A site made of small aliphatic side chains, exposed strand backbone and scattered charges asks a binder to bury nonpolar surface while satisfying the polar groups around it. Here that site lay on a cytidine deaminase from the Terrabacteria group, and the binder was a nanobody. All structures and binding changes were computed from modelled interfaces rather than measured.

Target sequence: MSGHLDEALIAVAQRAREHAYAPYSGYAVGAAVRTRSGRVFTGCNVENASYGATVCAERVALWKAVSEGERDFEAIAVVTLNGGSPCGPCRQVMAEFAPDMRVIIADVHGNARVTTVRELLPDRFKPEDVMGEEM

Starting nanobody: EVQLVESGGGVVQPGGSLRLSCAASGSISNILLLYWYRQAAGIERELIATITSGGTASYVDSVKGRFTISRDNSENTMYLQMNSLRAEDTGLYYCAAQKDDYTGNEMYWGQGTLVTVSS

A model of the two together, with the target as the first chain:
Amino acid sequence: MSGHLDEALIAVAQRAREHAYAPYSGYAVGAAVRTRSGRVFTGCNVENASYGATVCAERVALWKAVSEGERDFEAIAVVTLNGGSPCGPCRQVMAEFAPDMRVIIADVHGNARVTTVRELLPDRFKPEDVMGEEM
Amino acid sequence: EVQLVESGGGVVQPGGSLRLSCAASGSISNILLLYWYRQAAGIERELIATITSGGTASYVDSVKGRFTISRDNSENTMYLQMNSLRAEDTGLYYCAAQKDDYTGNEMYWGQGTLVTVSS
């Protein structure tokens, strides 16, 4: 894993983490996604008293980018206290748009590892699984 | 509104050095990232270096160890120090900025400065 602009993306994600709303878990997460064009979108987790309404940092970042018309993503950085991996729903949302995107999983102490969306969610539920209903 | 002007390009021999400058006019207080891109003839523009408002720099492998991006907030200026230049570094060099505001992180571009590495 080379320094493919990862350090700055991690730093942006770590700064986004400072805005997390996580009163129930205390587990703050920041994310930053870089598009093919070089634009960067940030997110942090926003918890809810109804836990099912909670939104992960990765989804905030990706949905902001998609709502601005971006569809091509190169890398996403996710920063937590301990370098925890993205949750299942976030993996599915990442896979919808960018199954080959690099995922940089970092902690707040400068440790990072790199994987891909495809590695995180092998044999994913695909758009083709719901589009095959020709009548 | 941010306007960016590059300078410092020129002709240099292989192994030589150049320092590019990118002067910003207008407010850069809400800048998310500053960038250097380059574009060789017949090739798509490529991002080569970036720096955060806090000074964290990143590079692509092809320039890492040879190029240094830096910023001087008091002068509203970003720099690219290019050392150990190679013929393949020839191209137009652009600075760019991405604001962190309600408009969805729009990119602002300079006009480019030409760097030619030839003997």
């Amino acid at each position: 894993m080379s320094g493919h602009l990862d350090e700055a993306l991690i730093a942006v994600a770590q700064r986004a983490r400072e805005h997390a709303y996580a009163p129930y878990s205390g587990y703050a997460v920041g994310a930053a996604v870089r598009t093919r064009s070089g634009r960067v979108f940030t997110g942090c987790n926003v918890e809810n008293a109804s836990y099912g309404a909670t939104v992960c940092a990765e989804r905030v970042a990706l949905w902001k980018a998609v709502s601005e018309g971006e569809r091509d993503f190169e890398a996403i950085a996710v920063v937590t206290l301990n370098g925890g991996s993205p949750c299942g729903p976030c993996r599915q949302v990442m896979a919808e748009f960018a199954p080959d995107m690099r995922v940089i999983i970092a902690d707040v102490h400068g440790n990072a590892r790199v994987t891909t969306v495809r590695e995180l969610l092998p044999d994913r539920f695909k758009p083709e699984d719901v589009m095959g209903e020709e009548m | 509104e941010v306007q960016l002007v590059e300078s410092g390009g020129g002709v240099v021999q292989p192994g030589g050095s150049l320092r590019l400058s990118c002067a910003a006019s207008g407010s850069i207080s809400n800048i998310l990232l500053l960038y250097w891109y380059r574009q060789a003839a017949g090739i798509e523009r490529e991002l080569i270096a970036t720096i955060t408002s806090g000074g964290t720099a990143s590079y692509v492998d092809s320039v890492k160890g040879r190029f240094t991006i830096s910023r001087d907030n008091s002068e509203n200026t970003m720099y690219l120090q290019m050392n150990s230049l190679r013929a393949e570094d020839t191209g137009l060099y652009y600075c760019a900025a991405q604001k962190d505001d309600y408009t969805g992180n729009e990119m602002y571009w300079g006009q480019g400065t030409l760097v030619t590495v030839s003997s």

Residues are numbered sequentially along each chain, without an antibody numbering scheme. At the outset, the binder's CDR2 lay against the target helix bearing E7, A8 and A11, CDR1 covered target V12 and V40, and CDR3 met the strand at target R39 and V40. Each mutant was made from the running best, initially this design.

The binder carrying Y59->I + Y102->R + T103->S was predicted to outperform the starting design and became the running best. In CDR2, I59 only grazed target L5, much as tyrosine had, and neither R102 nor S103 in CDR3 held a steady contact. Nearby binder D101, however, gained hydrogen bonds to the backbone and side chain of target T42 and a salt bridge to target K64, while the binder's own K64 lost its bridge to target E7. The benefit may therefore have been indirect, arising from how CDR3 sat.

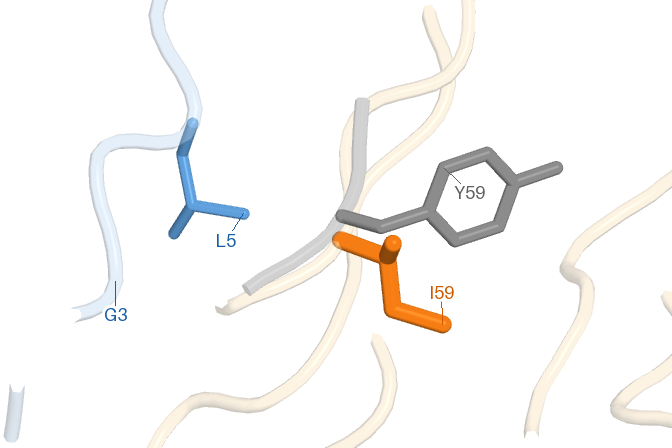
Y59->I near target G3 and L5, with the old side chain in gray, the new one in orange and target residues in blue. The close-ups each come from a single predicted structure, whose polar contacts are dashed; the discussion ignores those that don't recur across predictions.

For S58->W + N105->Q, the computed verdict was strongly detrimental. In CDR2, S58 had rested on target L5 and hydrogen-bonded to E7 and A8, while N105 in CDR3 had bonded to target R39 and the V40 backbone and lain against F41. The mutant could not be placed reliably, so crowding by the larger side chains was only a possible explanation.

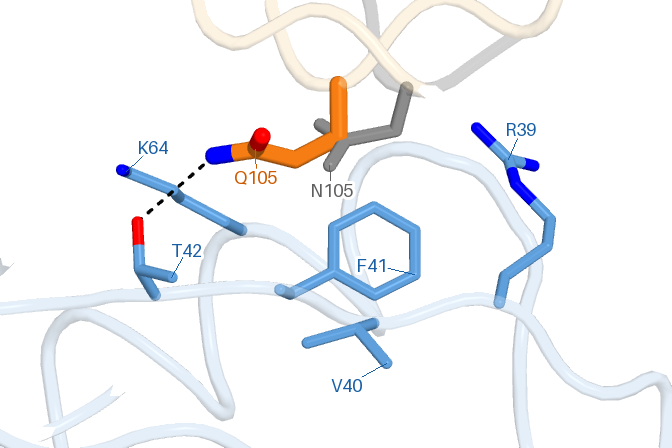
N105->Q beside target R39, V40, F41, T42 and K64.

Q98->L + N105->G greatly weakened predicted binding, leaving no dependable model of the complex. Q98 in CDR3 had lain across target R39 and V40 and hydrogen-bonded to the V40 backbone. Both mutations removed a side-chain amide facing this strand, and their effects could not be separated.

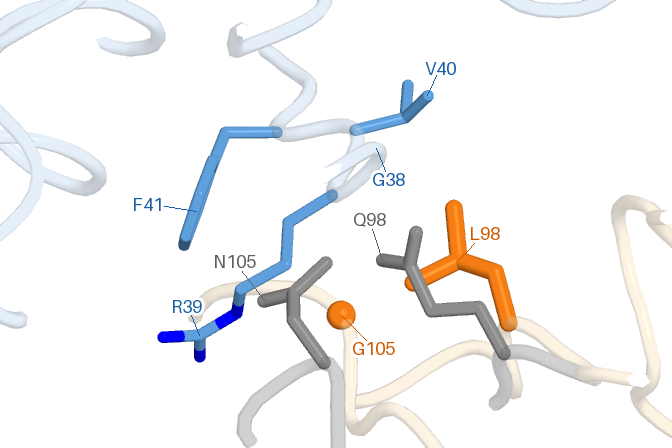
Q98->L + N105->G along target G38, R39, V40 and F41.

For Y35->L + I59->Y, modelled binding was higher, and both mutations were carried forward. In CDR1, Y35 had pressed on target G38 and bonded to its backbone, whereas leucine merely brushed it. The restored Y59 lightly touched target G3, H4 and L5. Binder K64 regained its salt bridge to target E7, although binder L33 and V60 lost their packing on target V12 and G3, respectively. These mixed changes did not clearly explain the gain.

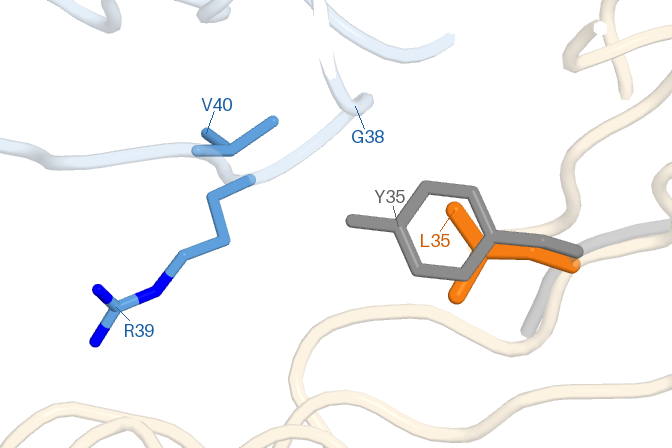
Y35->L beside target G38, R39 and V40.

Once L33->I + Q98->L + N105->G was introduced, the predicted interaction was severely undermined, and the binder's placement became uncertain. L33 in CDR1 had covered target V40, Q98 had bonded to that residue's backbone, and N105 had met target R39 and F41. The outcome echoed the earlier loss of the same two amides, so it revealed little about I33.

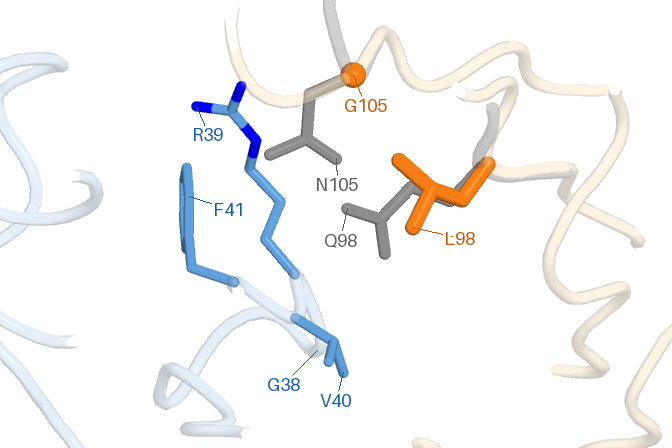
Q98->L + N105->G near target G38 to F41, with the mutant superimposed on the earlier design's pose.

The CDR2 pair T56->I + A57->T weakened predicted binding. I56 lay against target E7 and A11 just as threonine had, and T57 added only a glancing contact with A8 to alanine's with E7. Binder S58 gained a hydrogen bond to the target L5 backbone, but D101 lost its salt bridge to target K64. That distant loss may have mattered, since the local contacts offered no explanation.

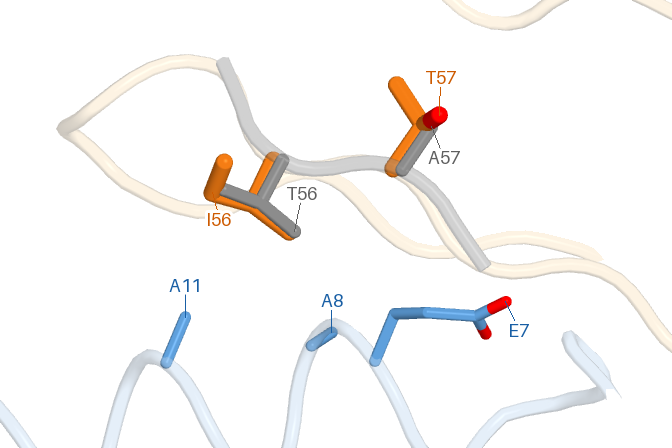
T56->I + A57->T beside target E7, A8 and A11.

The binder carrying L33->I + Y59->L was predicted to underperform the running best. L33 had rested on target V40, whereas I33 only skimmed A8, suggesting that a side chain branched nearer its backbone fitted this spot less well. L59 kept just a faint contact with target L5, and framework D61 lost its packing against target G3. Either mutation could have contributed.

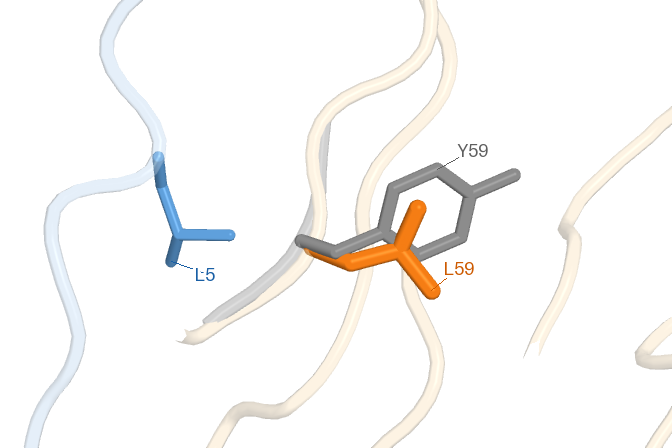
Y59->L beside target L5.

The computed verdict on L35->G + A57->K + Q98->I was strongly detrimental, and no trustworthy pose emerged. L35 and A57 had only brushed target G38 and E7, respectively, while Q98 had been closely engaged with R39 and V40. An isoleucine side chain cannot hydrogen-bond to the strand, which offered one plausible cause, although glycine at position 35 might also have loosened the nanobody's fold.

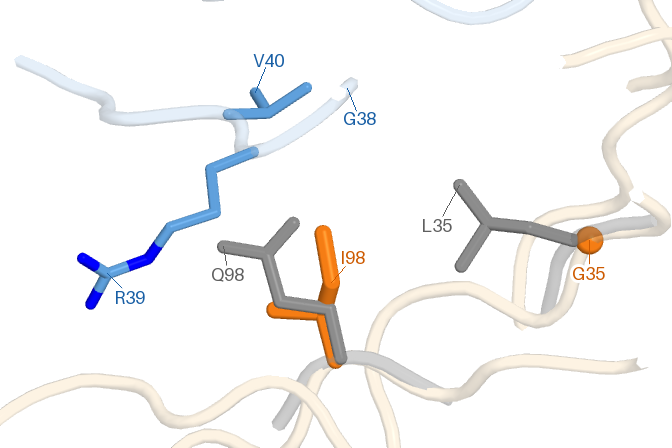
Q98->I + L35->G near target G38, R39 and V40, with the mutant overlaid on the earlier design's pose.

S103->T + N105->G improved predicted binding and gave the next running best. T103, like the serine before it, held no lasting contact. G105 kept the hydrogen bond from its backbone to target R39 but gave up asparagine's contact with F41. Binder D101 now settled against target F41 and T42, and the backbone of binder G104 also bonded to R39. Glycine may have let the loop fit the strand more closely. Its acceptance here pointed to Q98->L as the likelier liability in the earlier mutants containing both.

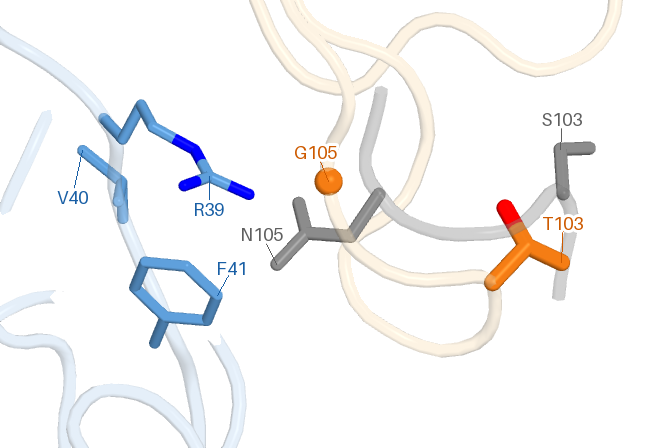
S103->T + N105->G near target R39, V40 and F41.

For T52->W + S58->V, modelled binding was far lower. In CDR2, T52 had touched target A8 alone, whereas tryptophan spread over L5, A8, L9, V12 and V40. V58 retained target L5 but lost E7 and A8. The whole binder shifted: framework E44 lost its salt bridge to target R36, L47 moved from target L5 to S37, and T56 lost target E7 while gaining H4. The added nonpolar contact apparently did not repay this displacement.

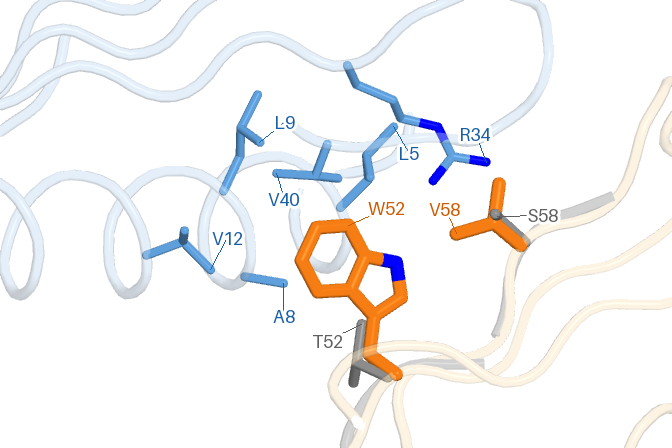
T52->W + S58->V among target L5, A8, L9, V12, R34 and V40, with the previous binder superimposed on the new pose.

Once T56->I + D101->A was made, the predicted interaction was undermined. I56 again preserved the contacts with target E7 and A11. A101, however, scarcely reached target K64 and lost aspartate's salt bridge to it, along with the hydrogen bonds to T42 and the packing on F41 and T42. Binder S53 gained a hydrogen bond to target R15. The missing carboxylate was the most evident cost, though a share for I56 could not be excluded.

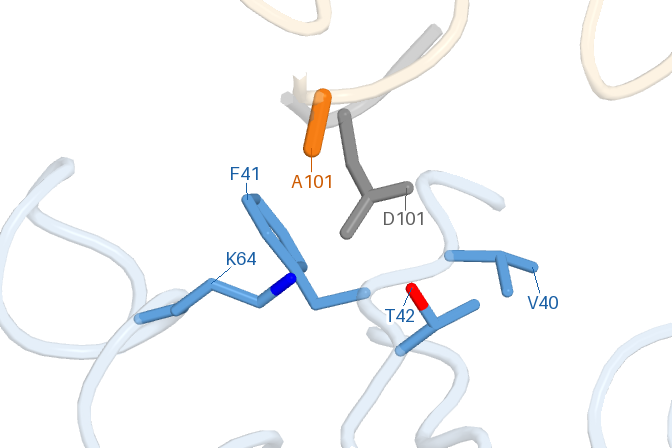
D101->A beside target V40, F41, T42 and K64.

The aromatic set L32->W + T56->Y + S58->F sharply weakened predicted binding, and the complex could not be modelled with confidence. L32 in CDR1 had covered target V12 and V40, while T56 and S58 had together lain against target L5, E7, A8 and A11. These close-fitting positions probably lacked room for all three rings.

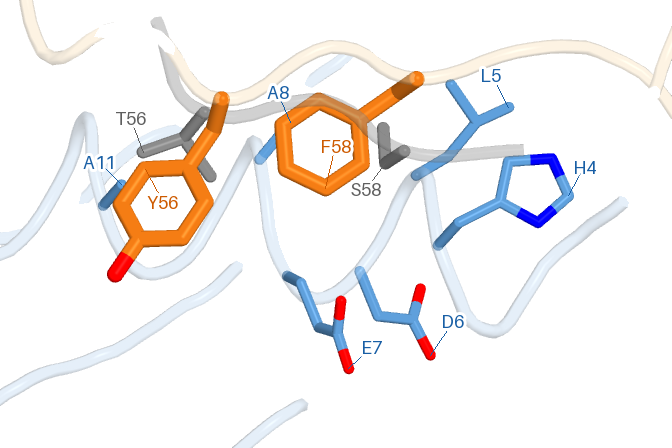
T56->Y + S58->F near target H4 to A8 and A11.

The binder carrying G105->Q + E106->R was predicted to fall far short of the running best. Q105 lay against target V40 and F41 but lacked glycine's backbone bond to R39. Binder D101 lost its contact with target F41 and its bond to the T42 backbone, and D61 lost a bond to the target G3 backbone. Glutamine may have competed with D101 for space. E106 had grazed target R39, whereas R106 made no stable contact, possibly because like charges repel.

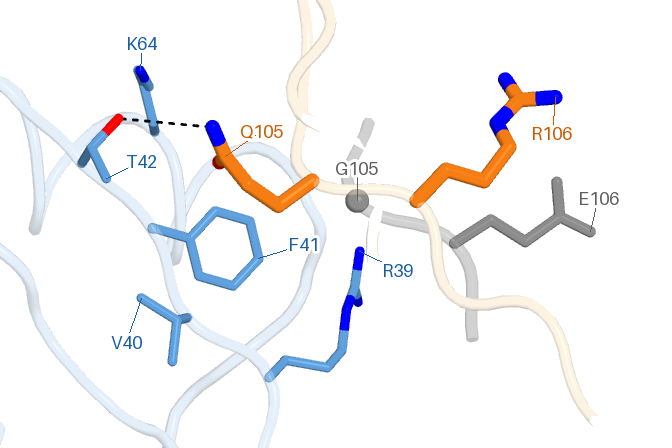
G105->Q + E106->R near target R39 to T42 and K64.

For G54->T + Q98->L, the computed verdict was strongly detrimental, with no reliable binding geometry. G54 in CDR2 had made no persistent contact, although threonine could have strained that loop. Leucine again replaced the glutamine that met target R39 and bonded to the V40 backbone, strengthening the inference that this polar anchor mattered.

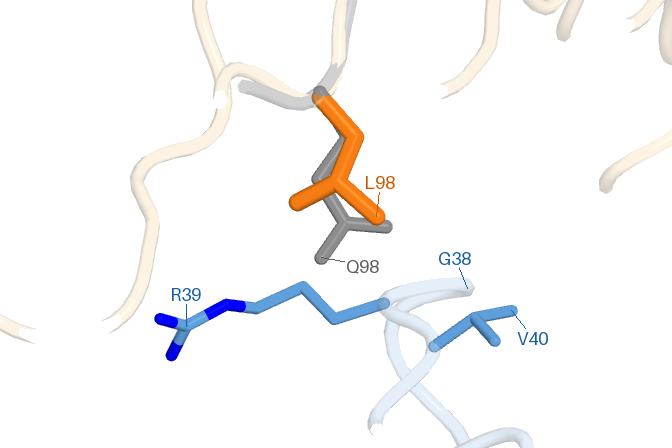
Q98->L near target G38, R39 and V40, with the mutant placed on the earlier design's pose.

L32->W + S53->P + D101->G greatly weakened predicted binding and left the pose unresolved. The mutations enlarged the side chain over target V12 and V40, constrained CDR2 at a position with no steady contact, and removed the carboxylate that engaged target T42 and K64. Any of these could have been responsible.

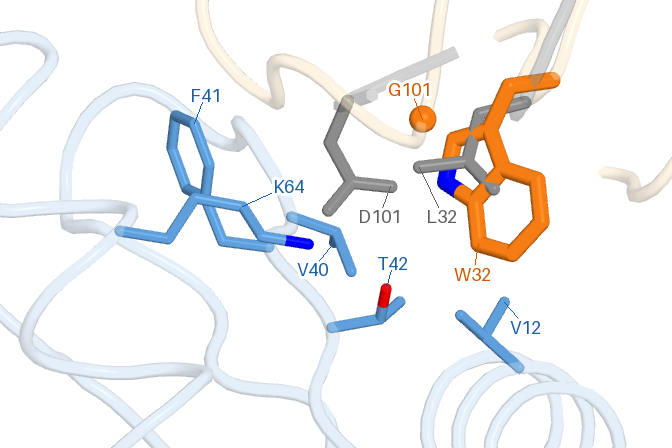
L32->W + D101->G near target V12, V40, F41, T42 and K64, with the mutant overlaid on the earlier design's pose.

For T50->W + T56->L, modelled binding was far lower, and no convincing pose was found. In CDR2, T50 had just reached target L5 and A8, and T56 had rested on E7 and A11. The light contact at position 50 did not necessarily mean there was space for an indole ring, though the effect of L56 could not be separated.

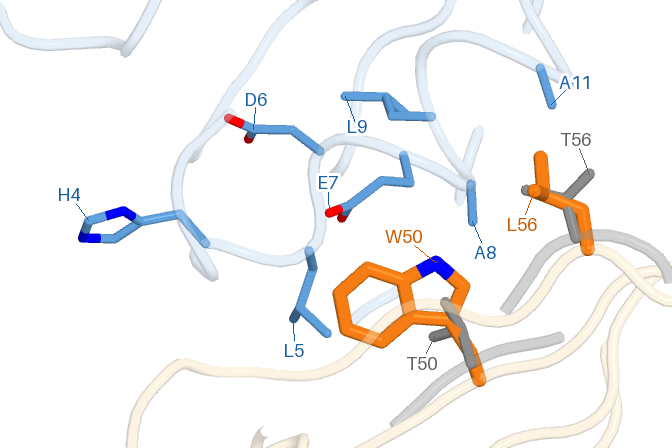
T50->W + T56->L near target H4 to L9 and A11, with the mutant superimposed on the earlier design's pose.

The overall best was the design produced by S103->T + N105->G, which had a confidently modelled interface and was predicted to bind far better than the start. Because positions 59 and 103 had reverted, its net mutations were Y35->L + Y102->R + N105->G.

Final nanobody: EVQLVESGGGVVQPGGSLRLSCAASGSISNILLLLWYRQAAGIERELIATITSGGTASYVDSVKGRFTISRDNSENTMYLQMNSLRAEDTGLYYCAAQKDDRTGGEMYWGQGTLVTVSS

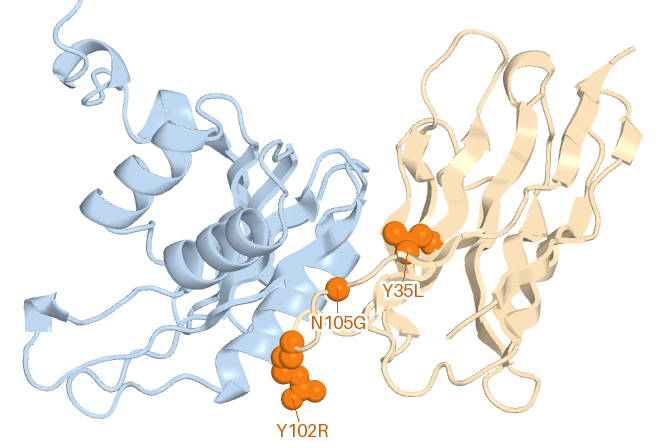
The final complex, with the target in pale blue, the binder in pale orange and side chains that differ from the start as orange spheres.

No mutation was tested alone, so the preferences of individual positions remained inferences. Along the target strand, the predictions favored a polar, closely fitting CDR3: the amide of Q98 for the target V40 backbone, the carboxylate of D101 for target T42 and K64, and glycines at 104 and 105 offering their backbones to target R39. In CDR1 they favored leucines at 32 and 33 over the patch formed by target V12 and V40. Against the helix they favored the small side chains of T52, T56 and S58. The framework completed the interface, with L47 and V60 on target L5, Y37 and D61 bonded to the backbones of target S37 and G3, and binder E44 and K64 paired with target R36 and E7. Binder L35 and R102 accompanied gains but had no clear contact role.

The predictions argued against replacing Q98 with an aliphatic residue, removing the D101 side chain, or placing glutamine at 105 or isoleucine at 33. They also disfavored bulkier side chains on the helix-facing side of CDR2, even where these reached more of the target.